User: The target is an HTH hxlR-type domain-containing protein from Pseudomonadota.

Target sequence: MDGLLRLISGPWTTFILWQMSQVEKIRFGELKRAVPGISSRVLTERLRKLEGAGLVHREYVPTVPPQVSYSLTKEGWMLRGVLEQMNDVAHKLGLNVPCHMSNSKDAA

Starting nanobody, numbered sequentially: QVQLQESGGGLVQAGGSLRLSCAASGSISSLDYAGWYRQAPGKQREFVAISVSGITSYAGSVKGRFTISRDNAKNTVYLQMNSLEPEDTAVYYCNVIEDHARYWGQGTQVTVSA

Predicted structure:
Amino acid sequence: MDGLLRLISGPWTTFILWQMSQVEKIRFGELKRAVPGISSRVLTERLRKLEGAGLVHREYVPTVPPQVSYSLTKEGWMLRGVLEQMNDVAHKLGLNVPCHMSNSKDAA
Amino acid sequence: QVQLQESGGGLVQAGGSLRLSCAASGSISSLDYAGWYRQAPGKQREFVAISVSGITSYAGSVKGRFTISRDNAKNTVYLQMNSLEPEDTAVYYCNVIEDHARYWGQGTQVTVSA
Repeated sequence: MDGLLRLISGPWTTFILWQMSQVEKIRFGELKRAVPGISSRVLTERLRKLEGAGLVHREYVPTVPPQVSYSLTKEGWMLRGVLEQMNDVAHKLGLNVPCHMSNSKDAA
Repeated sequence: QVQLQESGGGLVQAGGSLRLSCAASGSISSLDYAGWYRQAPGKQREFVAISVSGITSYAGSVKGRFTISRDNAKNTVYLQMNSLEPEDTAVYYCNVIEDHARYWGQGTQVTVSA
């Protein structure tokens, strides 16, 4: 419990993981748009922390221009069930303002 | 080293059911991670269901209607799809991770008519 909480309890981290769990992989700009209000500096810092913890994989494709994508590792996907239940409880408690603001057209 | 073959797709009326299968072969030590994704025309490949370390999770749009399961003796992953809707029409792909490498099948078409 404690080690996981230290890893995911900061601002944005849980929501970043939730957004990443919606697709196979996602580019930095797409992820930034999916997490309203996050700065590029904070998103970069969070992704580095998650990569260092083995929850996120960073893929570099040497094209012109280079393509960098992020995905959940096997270990990262183990968290999706927890995140899903947190989202369900937030909805039941009326604390889903981000979900209300990010309806289906925003989530696509 | 890992080959995946999906089967069980086809045409079905809305409200119907299909069971997809994904047979894995090759150098497989375990099927600790197995998942299903789908891609409709003009859309990104999207998450449908996973089973990882005995933990299952589903996309909100399919929760309660789809069930992922597996038979480790046969190295086969299943997706039971009930109460199908036209919006479920897509190519369905199975996916596994072995030795830090992600493997994909060629996909199976599921078409749900109104």

All structures and binding effects here are computational predictions, with no experimental measurements behind them.

Would Y to K at position 33 with S to G at position 57 mature the nanobody's affinity?

Expert: No, predicted affinity erodes. Binder Y33 lies against target K74 and W77, and binder S57 hydrogen-bonds to target R80 and E84. The variant has no reliable pose. Lysine may repel K74, and glycine lacks serine's hydroxyl.

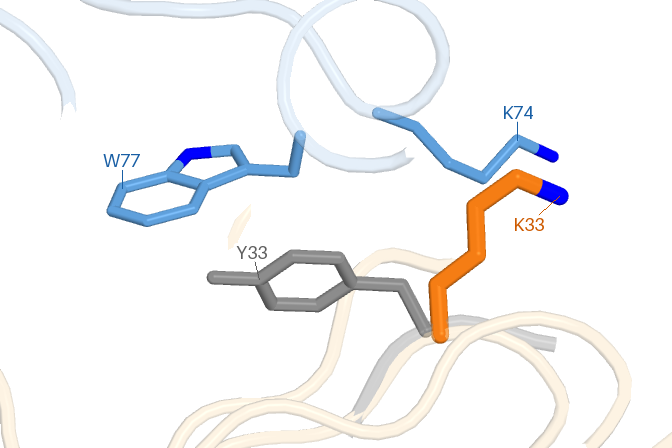
Y to K at position 33, overlaid on the earlier pose near K74 and W77 (old side chain gray, new orange, target blue). These views use one predicted model apiece and draw its polar contacts as dashes; the text follows the consensus of the predictions, so the two can differ.

User: Could Y to N at position 58 and I to T at position 97 give a tighter hold?

Expert: No, a looser hold is predicted. Y58's backbone bonds to target R80, and I97 rests against target K74. The variant cannot be placed confidently, leaving the cause unclear.

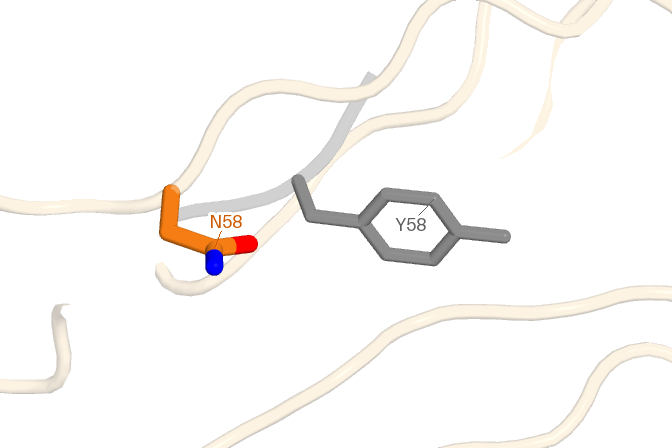
Y to N at position 58.

User: Do I to V at position 50, V to I at position 52 and R to Y at position 102 compromise recognition?

Expert: No, predicted recognition is essentially unaffected. V50 still meets target W77, and I52 reaches target K74 as well as M78. Y102 touches target E24 and hydrogen-bonds to W77, which arginine only grazes. S57 loses its bond to target R80, perhaps offsetting these gains. The starting sequence remains the working design.

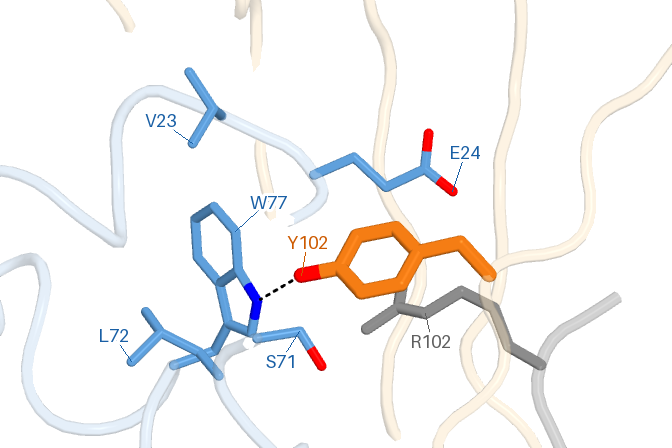
R to Y at position 102, near target E24, L72 and W77.

User: Is binding impaired by D to Q at position 32, V to W at position 52 and S to I at position 53?

Expert: Yes, predicted binding is impaired, and the pose is uncertain. Glutamine cannot make D32's salt bridge with target K74, and the larger residues may crowd target M78, which V52 touches and S53 brushes.

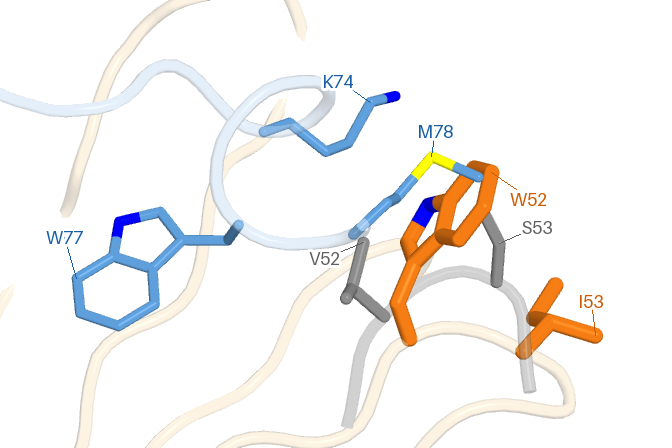
V to W at position 52 and S to I at position 53, overlaid on the earlier pose near target W77 and M78.

User: Do Y to L at position 33, I to R at position 50 and S to P at position 53 improve binding?

Expert: No, it is predicted to bind worse, with no dependable pose. Y33 and I50 both cover target W77. Arginine brings charge to that hydrophobic contact, and proline may distort CDR2.

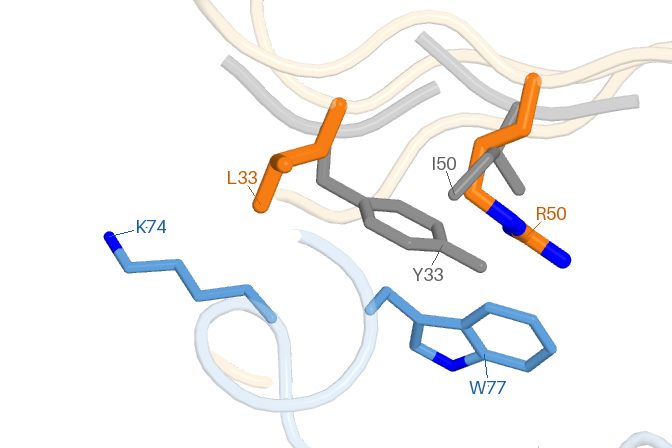
Y to L at position 33 and I to R at position 50, near target K74 and W77.

User: Sort Y to M at position 33 with I to E at position 97: stronger binder, weaker binder or no change?

Expert: Stronger binder, as predicted, and this becomes the working design. M33 keeps tyrosine's contacts with target K74 and W77, and E97 keeps isoleucine's with K74. Flexible methionine may fit better, and glutamate may complement the lysine's charge, although no new salt bridge appears.

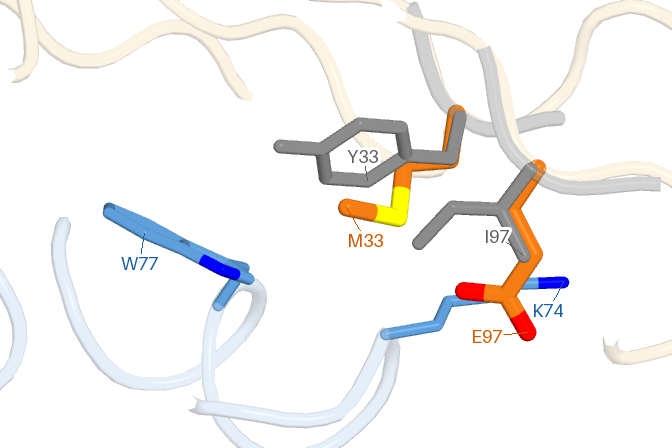
Y to M at position 33 and I to E at position 97, near target K74 and W77.

User: Would L to I at position 31 with I to M at position 55 count as affinity-maturing?

Expert: Yes, predicted affinity matures, and both mutations join the working design. Neither old residue touches the target steadily, nor does I31. M55, however, reaches M78 and G81 on the target helix. That added nonpolar contact plausibly outweighs the loss of D32's salt bridge with target K74.

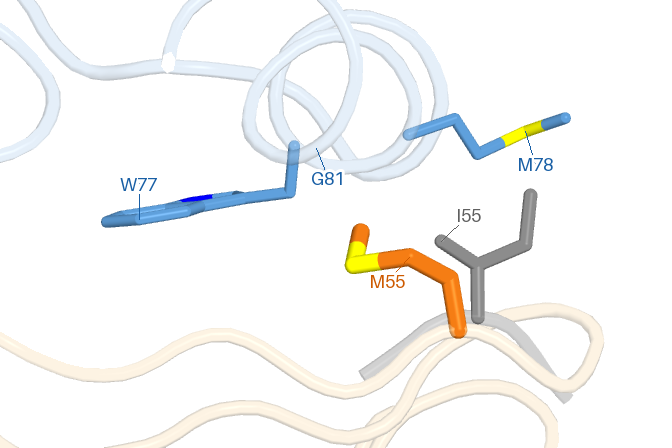
I to M at position 55, near target W77, M78 and G81.

User: Could D to W at position 32 and Y to L at position 58 tighten the hold?

Expert: No, the modelled hold is far looser, with no trustworthy pose. D32 now only grazes target K74, and Y58 bonds to target R80 through its backbone, so these contacts hardly explain the drop. Tryptophan may be too bulky.

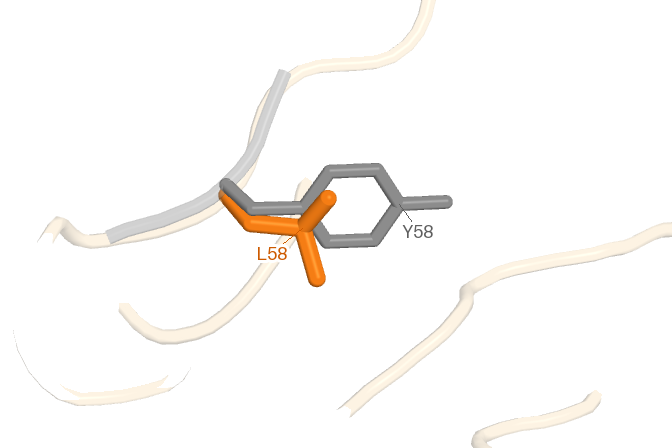
Y to L at position 58.

User: Do M to Y at position 33 and M to I at position 55 compromise recognition?

Expert: Yes, predicted recognition suffers. Y33 still meets target K74 and W77, and D32's salt bridge returns, but the shorter I55 only skims target M78 and G81. Methionine's reach seems worth more than that bridge.

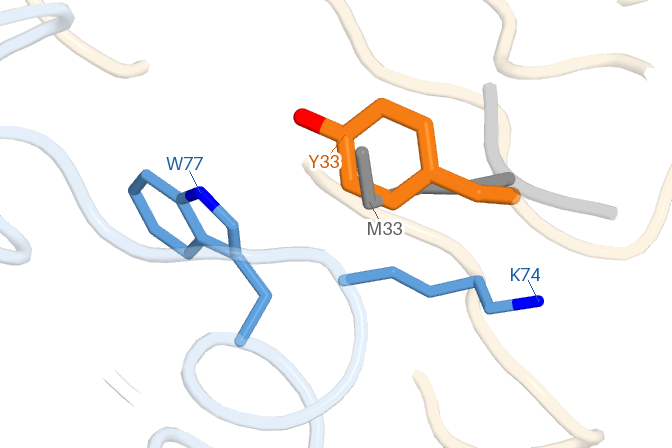
M to Y at position 33, near target K74 and W77.

User: Is binding impaired by S to H at position 57 and E to I at position 97?

Expert: Yes, predicted binding is severely impaired, and no convincing pose emerges. Histidine may not fit where serine bonds to target R80 and E84, while isoleucine removes the negative charge beside target K74.

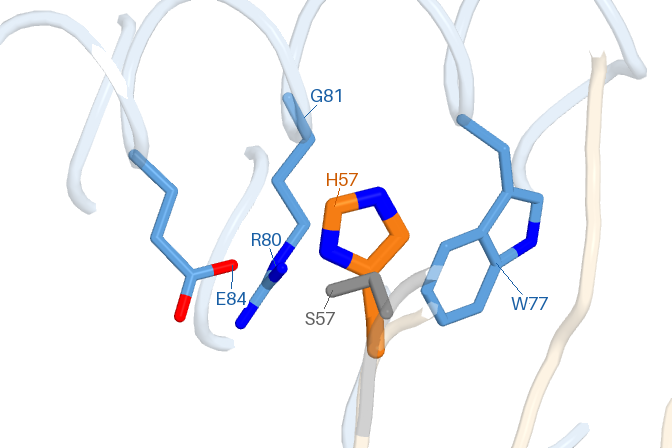
S to H at position 57, near target R80 and E84.

User: Do S to G at position 53, M to I at position 55 and E to L at position 97 make it bind better?

Expert: No, computed binding is far worse. Position 53 still brushes target M78, but I55 loses M78 and keeps only G81. L97 meets target K74 without a complementary charge. In the framework, binder Y37 loses target W77, and binder Q44 and R45 lose hydrogen bonds to the target backbone at K25 and E24, respectively.

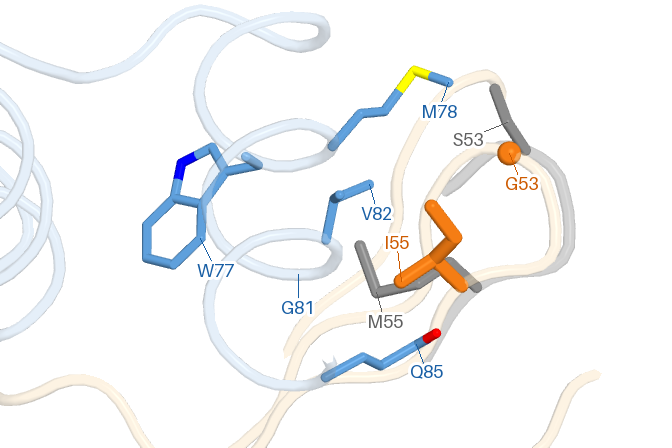
M to I at position 55 and S to G at position 53, near target M78 and G81.

User: Where do S to T at position 57 and Y to K at position 58 fall: stronger, weaker or no change?

Expert: Weaker, by prediction. T57 keeps the hydrogen bonds to target R80 and E84 but leans on W77 instead of R80, and K58's backbone adds a bond to E84. Binder F47 gains target S21, yet binder Y37, R45 and R102 lose contacts with target W77, E24 and L72, respectively, suggesting a costly shift.

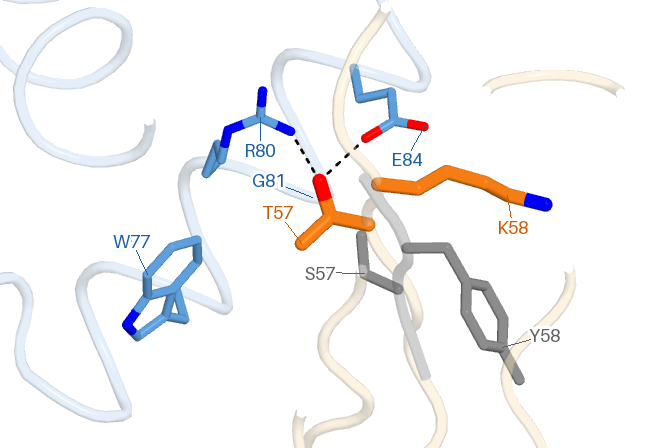
S to T at position 57 and Y to K at position 58, near target R80 and E84.

User: Would D to A at position 32 with M to Y at position 33 mature affinity?

Expert: No, predicted affinity erodes sharply, and the pose is unresolved. M33 gives up its place against target K74 and W77 to a rigid ring, and alanine removes an acid near K74. That charge may matter even when contact is light.

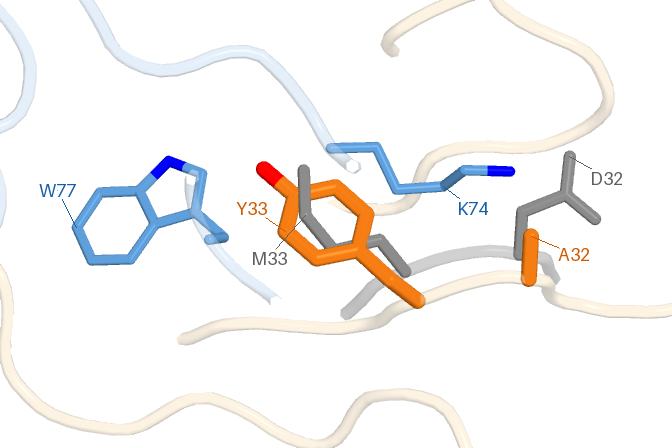
M to Y at position 33 and D to A at position 32, near target K74 and W77.

User: Could S to G at position 53 and Y to R at position 58 give a tighter hold?

Expert: No, the predicted hold stays similar, so the working design stands. G53 loses a faint contact with target M78, while R58 preserves the backbone bond to target R80, which needs no particular side chain. Binder Q44's bond to target K25 and binder K63's salt bridge with target E84 vanish at little apparent cost.

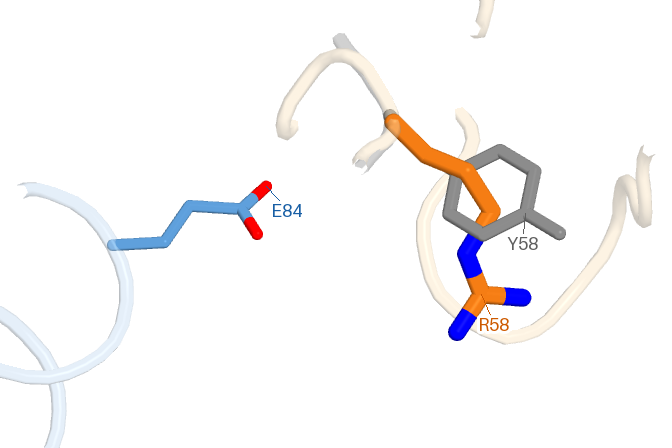
Y to R at position 58, near target E84.

User: Do T to I at position 56, E to D at position 98 and H to K at position 100 compromise recognition?

Expert: No, predicted recognition improves, and all three enter the working design. None of these positions contacts the target steadily beforehand, and afterward only D98 grazes target K74. Binder V52 loses K74, while binder D32 regains close contact and its salt bridge with it. The benefit may be indirect, through loop positioning.

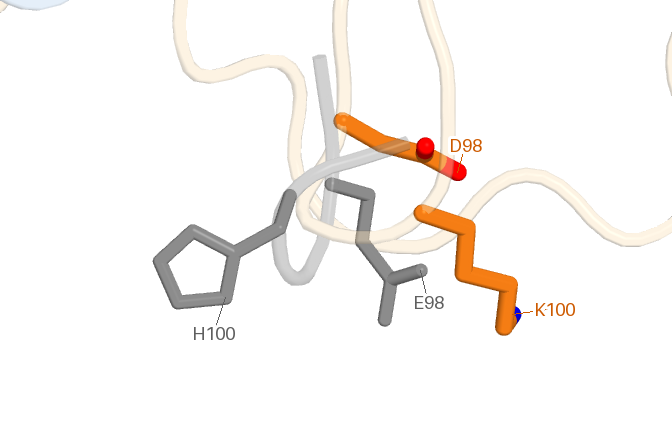
E to D at position 98 and H to K at position 100.

User: Is binding impaired by S to Q at position 57, Y to F at position 58 and A to L at position 59?

Expert: Yes, heavily, in the prediction. Q57 still bonds to target R80 and reaches G81 and W77's backbone, but loses E84. F58 loses the backbone bond to R80, and position 59 drifts from grazing R80 to grazing target Q22. Binder D32, Y37 and F47 also lose contacts, though V52 regains target K74. The longer glutamine may displace CDR2.

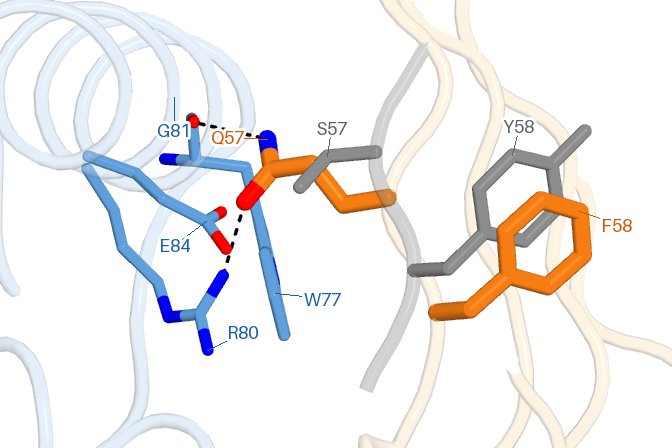
S to Q at position 57 and Y to F at position 58, near target W77, R80 and E84.

User: Do V to F at position 52 and S to K at position 57 improve binding?

Expert: No, predicted binding is far worse, without a credible pose. Phenylalanine may overfill valine's place against target W77 and M78, and lysine puts a long, positive side chain where serine bonds to target R80 and E84.

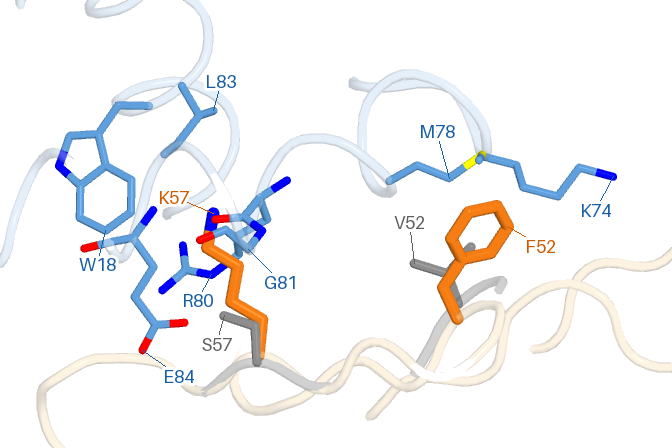
V to F at position 52 and S to K at position 57, overlaid on the earlier pose near target M78, R80 and E84.

User: Which design is best overall, and what does this target want?

Expert: The best carries I31, M33, M55, I56, E97, D98 and K100. It is predicted to bind far better than the start, with moderate confidence in its interface.

Final sequence: QVQLQESGGGLVQAGGSLRLSCAASGSISSIDMAGWYRQAPGKQREFVAISVSGMISYAGSVKGRFTISRDNAKNTVYLQMNSLEPEDTAVYYCNVEDDKARYWGQGTQVTVSA

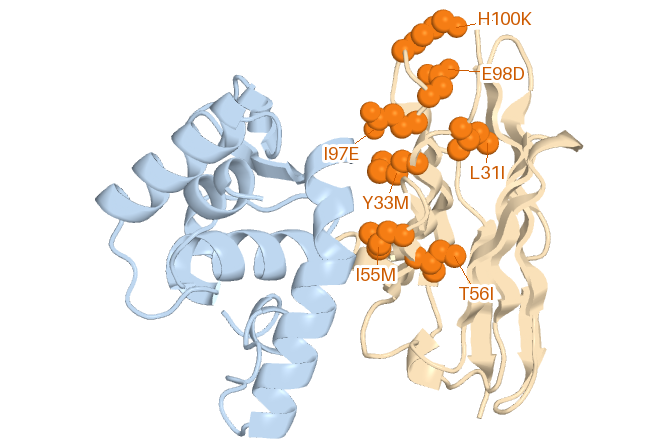
The final complex, with the target pale blue, the binder pale orange and side chains that differ from the start as orange spheres.

The predictions favor moderately sized hydrophobic residues over target W77, M78 and G81: binder M33, I50, V52 and M55. They favor acids at binder positions 32 and 97 beside target K74, and a small serine at 57 bonding to target R80 and E84, with the backbone of 58 also holding R80. The framework contributes too: binder Y37 and F47 meet target W77, binder R45 pairs with target E24, and binder K63 with target E84 and D88.

The predictions argue against aromatic bulk at binder position 52, positive charge at 33 or 50, removing the acids near target K74, shortening M55 to isoleucine and replacing S57. Because every trial combines mutations, these individual preferences remain inferences.